# Designing a minibinder for a DoxX-like family protein

The target is a DoxX-like family protein from Lewinellaceae.

Target sequence: MSREKIGLALWGLAGLALLASGTAKVFGAEMMVNALGANTLWVGLIEWACVLAMFLPTTRQLGFFLCASYLGGVIATEWLTMGGVPIPGLVLNTLLYVGIALYSPSAMGYLLGGNKVE

Starting binder: DIEEKIMETMQKIMKVTMKILETAIDAVKNPENYEELEKKMEKLFEEWLELLKEFLELIIEKLSQ

Modelled complex:
Amino acid sequence: MSREKIGLALWGLAGLALLASGTAKVFGAEMMVNALGANTLWVGLIEWACVLAMFLPTTRQLGFFLCASYLGGVIATEWLTMGGVPIPGLVLNTLLYVGIALYSPSAMGYLLGGNKVE
Amino acid sequence: DIEEKIMETMQKIMKVTMKILETAIDAVKNPENYEELEKKMEKLFEEWLELLKEFLELIIEKLSQ
């Protein structure tokens, strides 16, 4: 399996997990509403938008940015509100970064600081 | 140039996001430093929120053009 295909599998898996999580939020799963309160629907819709942007070829680069940024926010929010390192978010964000880097090193370079293509 | 500012803000957000991930990994590896790393996470999250706000303001400005 090529590096590109392995990368696609990893960021795609992270995307599917985010999609499932967003679906739970949109439909108001009790655990999500207990954690997020009144914002549960909006967070789910935002999560869907990030994932859809990543799965569409025309917006994929924007989607990589949105999903990575969202997962960073999730890690920080869950740690600071729940009192502990959130392992699921850590795993997903790691999968996303590794997946993007393997899939397209140039896309990863663009995300991290405008490429080292100096 | 609004598009250049948007890109700069996106890059800053990605740098903060990477530091958040690294801080979380550090906390798993070095649990004795948890309290120090938690304070670092608080600062990173504040920075992340400010940059996200800036990003959204720039997007709204661009859509208004």

Nothing here was measured: every structure and every effect on binding is a computed prediction.

## Around target W79 and F65

The first step is E38→T/L52→M, both in binder helix 2. E38 lies against target W79, while L52 has no lasting target contact. Computed binding goes up sharply, and this becomes the best design so far. T38 hydrogen-bonds to W79, and M52 stays clear of the target. A small, neutral side chain may suit the indole ring better than a carboxylate, though neither mutation is tested alone.

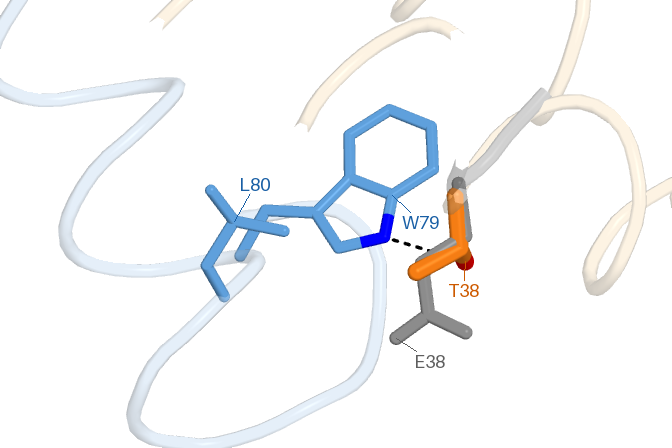
E38→T beside target W79 and L80, with the old side chain in gray, the new one in orange and target residues in blue. Each close-up shows one of several predicted models, with close polar atoms joined by dashes; the text goes by what most predictions agree on, which may be fewer bonds.

In I13→L/L37→F, the original helix 1 isoleucine touches target F65 and the helix 2 leucine touches target W79. Computed binding drops steeply, so the pair is discarded. The complex cannot be modelled reliably, which leaves no contacts to explain the loss.

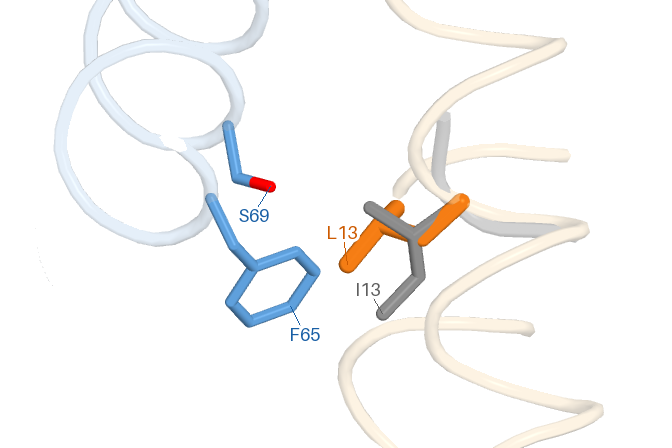
I13→L near target F65 and S69.

## The middle of helix 1 and its neighbors

L21→A shortens a side chain that rests on target Y97. Computed binding holds about level, and L21 stays. The alanine only grazes target L90, N93 and Y97, while binder A24 gains contact with target W79, perhaps making up the difference.

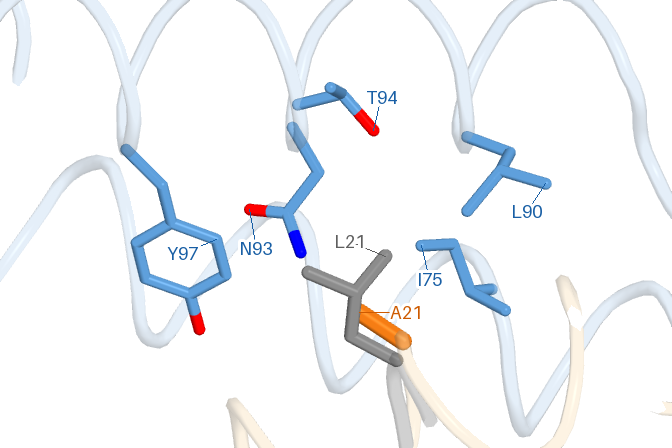
L21→A among target I75, L90, N93, T94 and Y97.

T17→P replaces a threonine that brushes target A68, S69, G72, N93 and Y97. It is expected to reduce affinity greatly and is dropped. No dependable binding mode emerges. Proline lacks the amide hydrogen a helix needs, so it probably distorts helix 1.

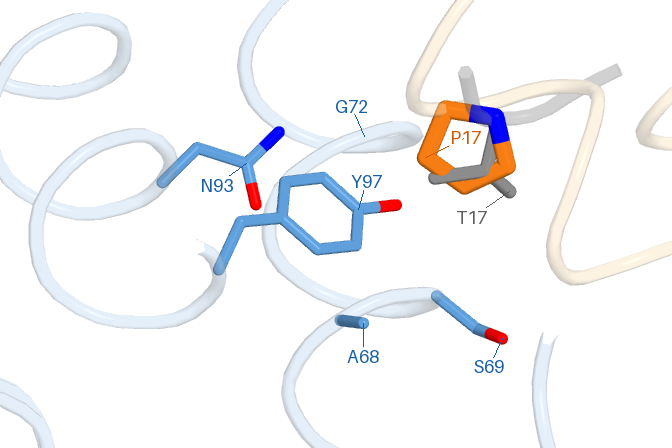
T17→P facing target A68, S69, G72, N93 and Y97.

Next is I20→V/W48→P. Binder I20 covers target G72, I75 and A76, while W48, in helix 2, touches target S69 and G73 and hydrogen-bonds to the S69 backbone. Computed binding falls far, and neither is kept. The placement of the binder becomes uncertain. Trading a large ring for a helix-breaking proline is the likelier cause, but the valine may contribute.

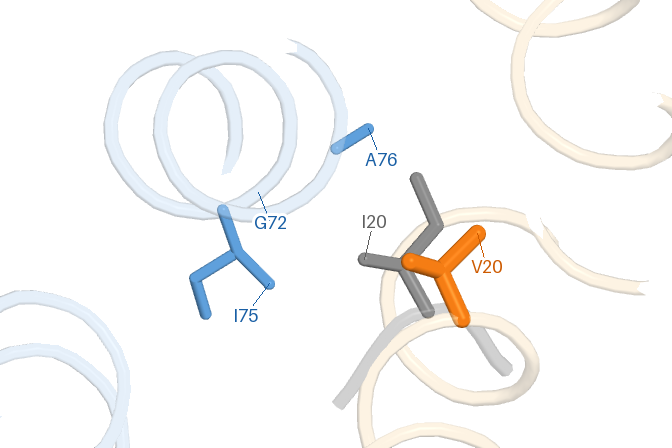
I20→V by target G72, I75 and A76, overlaid on the earlier design's pose.

A27→G removes a methyl group that meets target W79. Computed binding is essentially unchanged, and the alanine is retained. Glycine only skims target W79 and V85. Binder T23 loses its W79 contact and Y34 its hydrogen bond to that ring, but A24 now touches W79 and Y34 bonds to the target G83 backbone. These shifts may cancel out.

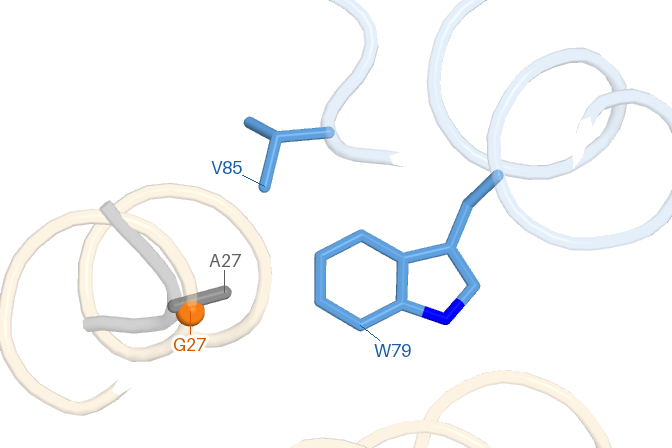
A27→G beside target W79 and V85.

T17→L/F45→I changes the lightly engaged threonine along with a helix 2 ring that sits on target A76 and L80. The pair is expected to reduce affinity strongly and is set aside. Without a trustworthy pose, crowding at 17 and lost ring contact at 45 are both only guesses.

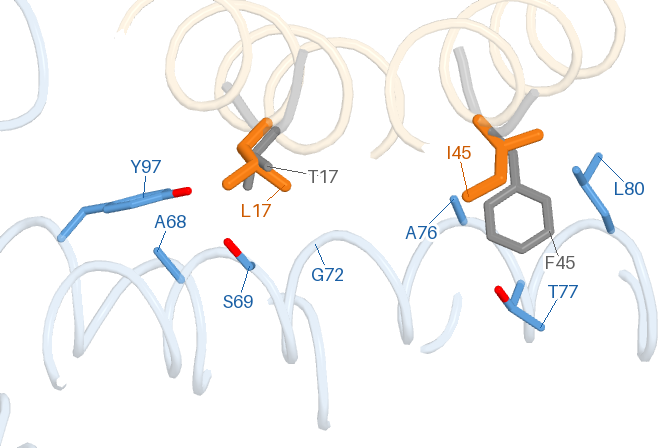
T17→L/F45→I with target A68, S69, G72, A76, T77, L80 and Y97.

## Facing the aromatic residues F65, W79 and Y97

L37→V/F55→Q alters two helix 2 contacts, L37 with target W79 and F55 with target F65. Computed binding goes down a long way, and the original residues stay. The model finds no convincing fit. A shorter side chain at one site and a polar one at the other could both weaken hydrophobic contact.

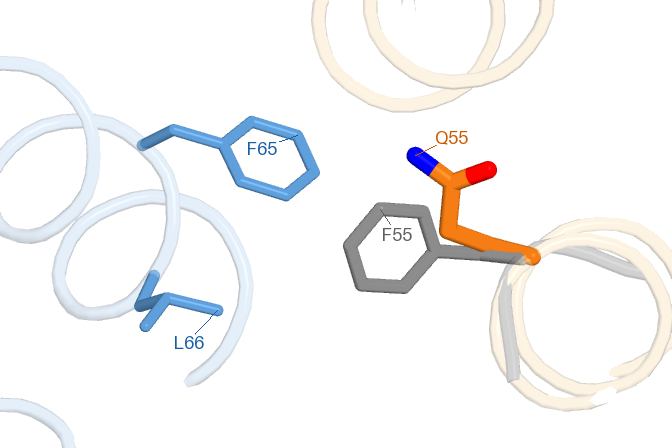
F55→Q near target F65 and L66, overlaid on the earlier design's pose.

In M18→Y/M41→Y, binder M18 starts out against target Y97 and L112, and M41 against target A76, W79 and L80. A large fall in computed binding rules the pair out. No reliable complex is predicted; rigid rings may not fit where flexible methionines do.

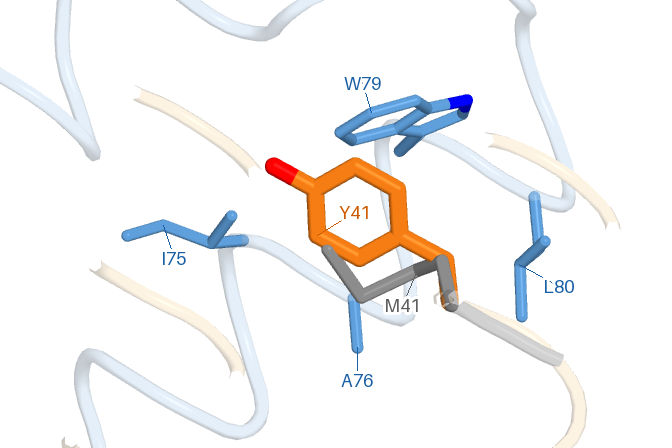
M41→Y by target I75, A76, W79 and L80, overlaid on the earlier design's pose.

M14→F/T17→S changes neighboring turns of helix 1. M14 spans target F65, A68, Y97 and L111, and T17 makes only glancing contacts. Computed binding goes down, so neither is carried forward. F14 no longer reaches Y97, while S17 touches target S69 and hydrogen-bonds to its backbone. Other contacts shift, with binder I13 leaving F65 and M18 leaving target L112. The new bond apparently cannot pay for the rearranged packing.

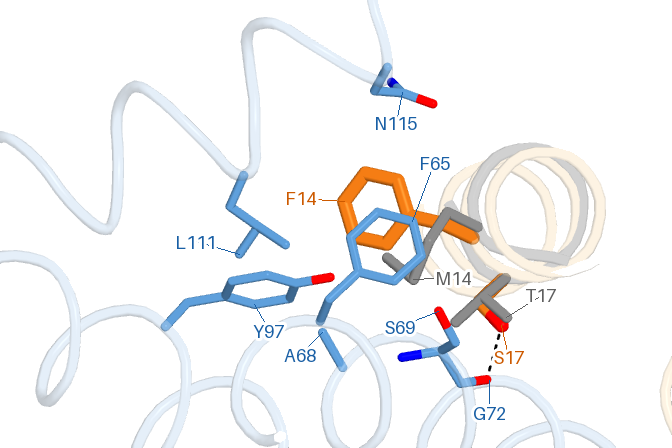
M14→F/T17→S with target F65, A68, S69, Y97 and L111, the old binder overlaid on the new pose.

I13→F/M18→L replaces the binder's contacts with target F65 at position 13 and with target Y97 and L112 at 18. Together they are expected to reduce affinity severely, and the pair is rejected. The binding mode is too uncertain to show which is responsible.

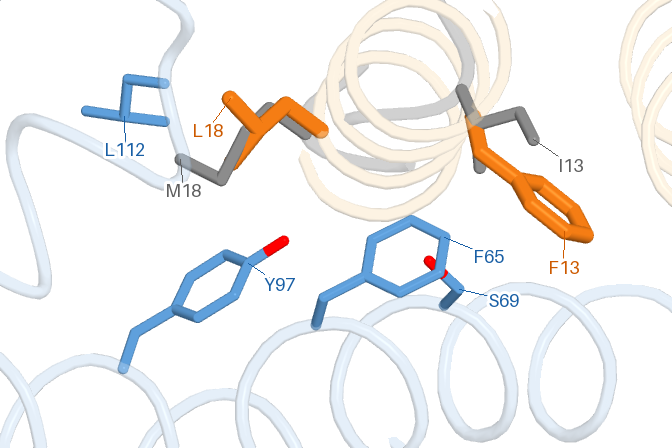
I13→F/M18→L near target F65, S69, Y97 and L112.

In D1→S/Y34→F, the N-terminal aspartate has no persistent target contact. Y34, in helix 2, lies against target W79 and G84, hydrogen-bonding to W79 and the G84 backbone. Computed binding goes up, giving a new best design so far. F34 gives up those bonds but touches target W79, G83 and G84, and S1 stays away from the target. The ring may matter more here than its hydroxyl, although the serine's share is unknown.

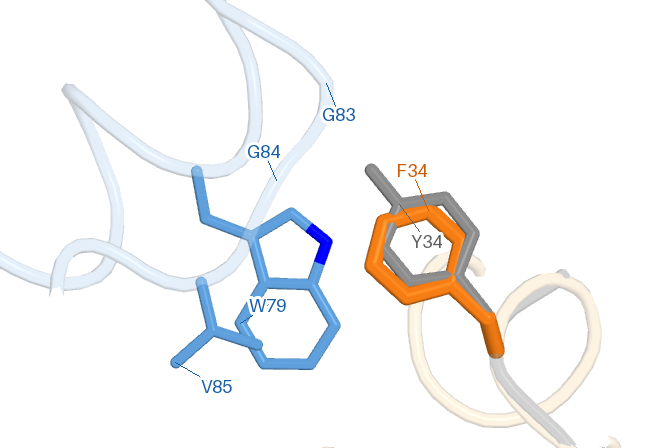
Y34→F beside target W79, G83, G84 and V85.

M18→L now comes alone, with M18 touching target Y97 in the best design so far. It is expected to enhance affinity and is carried forward. L18 keeps that contact, and the binder backbone at 14 and 18 now hydrogen-bonds to Y97. Binder Q11 also reaches target L112 and bonds to the Y110 backbone. Leucine seems to let helix 1 seat better. That points to I13→F as the trouble in the earlier pair, though the background differs.

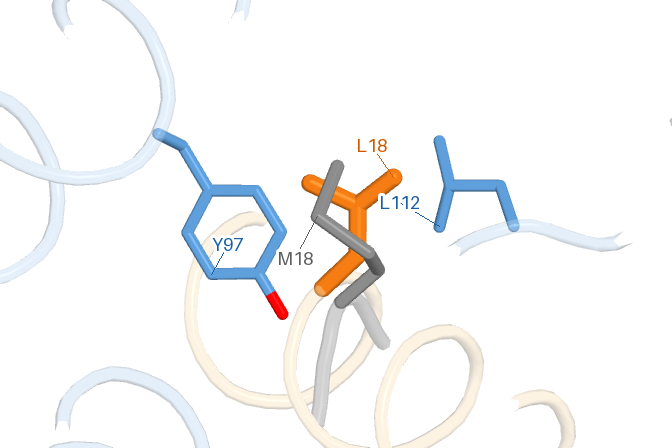
M18→L beside target Y97 and L112.

## The two ends of the interface

A24→L/F34→L changes two binder residues that touch target W79, with F34 also meeting target G83 and G84. Computed binding goes down sharply, and the pair is not kept. L24 reaches target I75, W79, V85, P86 and L90, while L34 retains only W79. Farther along, binder Q11 loses its bond to target Y110, and M14 its bond to target Y97. Extra bulk at 24 may lever the helix out of place, or the missing ring may be the cost.

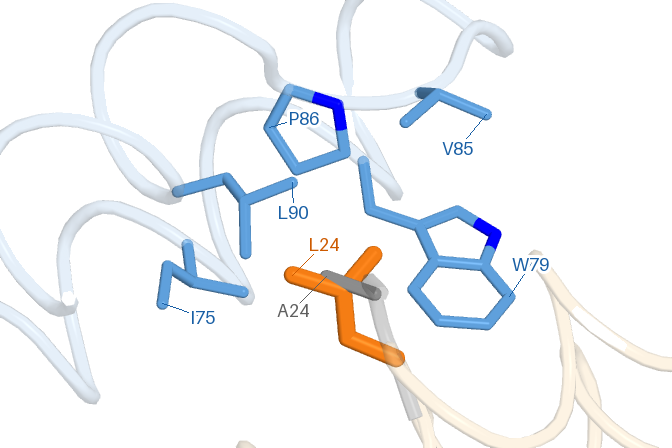
A24→L among target I75, W79, V85, P86 and L90.

Then comes Q11→R/L18→F. Binder Q11 bonds to the target Y110 backbone and touches L111, L112 and G113; L18 meets target Y97 through both side chain and backbone. The pair is expected to reduce affinity and is dropped. R11 keeps only G113, and F18 touches Y97 without the hydrogen bond. Binder M14 loses its bond too, K15 leaves L112 and T17 leaves Y97, suggesting that the larger side chains unseat this stretch.

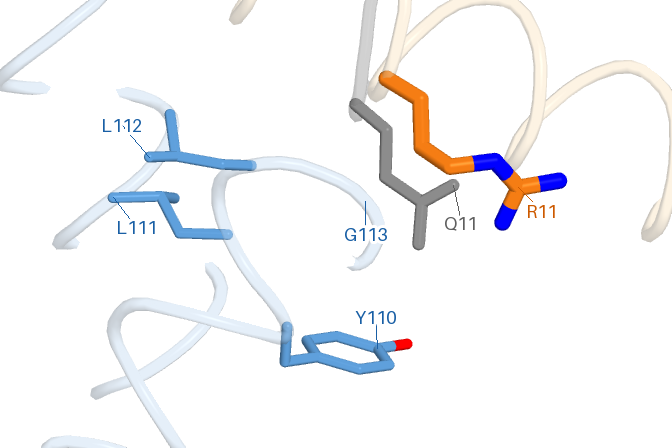
Q11→R near target Y110, L111, L112 and G113.

M7→Y replaces a helix 1 methionine resting on target Y110. Down goes computed binding, so M7 stays. Y7 touches Y110 and hydrogen-bonds to its backbone, but binder Q11 loses its own bond there. Binder T17 swaps packing against target Y97 for a hydrogen bond and gains target S69 and G72. Tyrosine may be displacing a better-placed partner, though the contacts alone do not settle this.

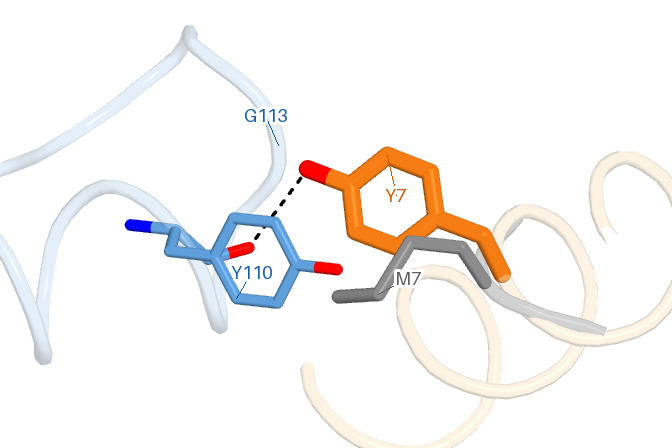
M7→Y beside target Y110 and G113.

Q11→E/I13→L changes the glutamine that engages target Y110 through G113 and the isoleucine on target F65. Computed binding falls heavily, and both are discarded. E11 touches only G113, while L13 meets target F65 and S69. Again binder M14 loses its bond to target Y97, T17 leaves Y97 and K15 leaves L112. A charged glutamate cannot donate a hydrogen bond to a backbone carbonyl, a plausible cause, but I13→L also appeared in an earlier losing pair.

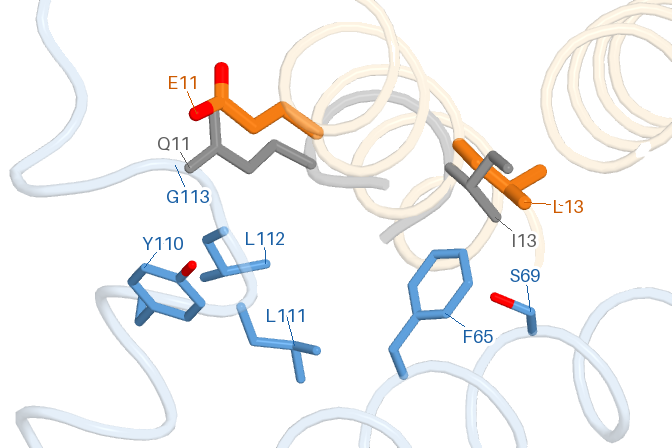
Q11→E/I13→L with target F65, S69, Y110, L111, L112 and G113.

In L18→I/V28→L, binder L18 touches and bonds to target Y97, and V28 touches target V85. This is expected to reduce affinity by a wide margin, so neither is adopted. I18 contacts target Y97 and L112, and L28 spreads over target V85, I87 and L90. However, the Y97 bonds from binder 14 and 18 disappear, as does Q11's bond to target Y110. Either the branching of isoleucine or the bulk at 28 could shift the helix.

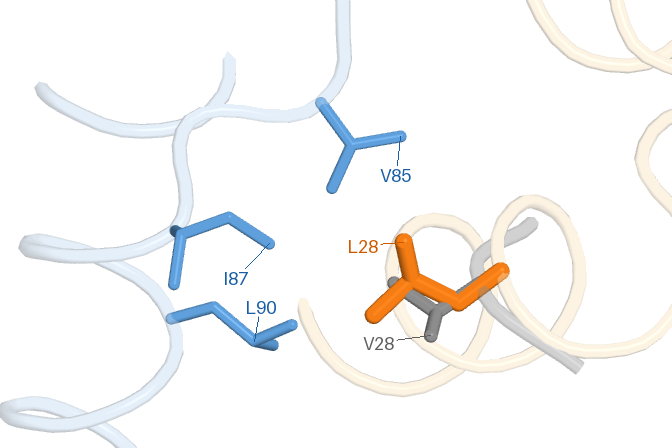
V28→L among target V85, I87 and L90.

## What this target wants

The best design overall carries D1→S/M18→L/Y34→F/E38→T/L52→M. Its computed binding is far above that of the start, and its interface is predicted with confidence.

Final binder: SIEEKIMETMQKIMKVTLKILETAIDAVKNPENFEELTKKMEKLFEEWLELMKEFLELIIEKLSQ

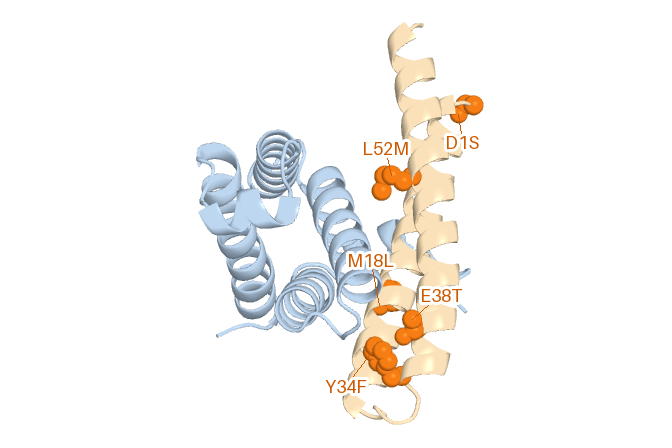
The final complex, with the target in pale blue, the binder in pale orange and side chains that differ from the start as orange spheres.

The predictions favor a largely hydrophobic two-helix face with a few well-placed neutral polar groups. Around target Y97 and Y110 through G113, they favor methionines at binder 7 and 14, glutamine at 11 and leucine at 18, the only mutation that improves computed binding in a step by itself. Around target W79, they favor a ring at 34 and a small hydrogen-bonding residue at 38, each seen as half of a pair.

Binder I13 and F55 cover target F65, I20 and W48 lie over target G72 and G73, L37 meets W79, and M41 and F45 cover target A76 and L80. These are worth keeping hydrophobic and at their present size, though they were only changed in pairs. Positions 21 and 27 tolerate smaller residues.

The predictions argue against proline within the helices and tyrosine at 7. Less directly, they disfavor charge at 11, rings at 13, 14, 18 or 41, and extra bulk at 17, 24 or 28. Added contact at one end is a poor trade when it comes with losing the hydrogen bonds to target Y97 and Y110 at the other.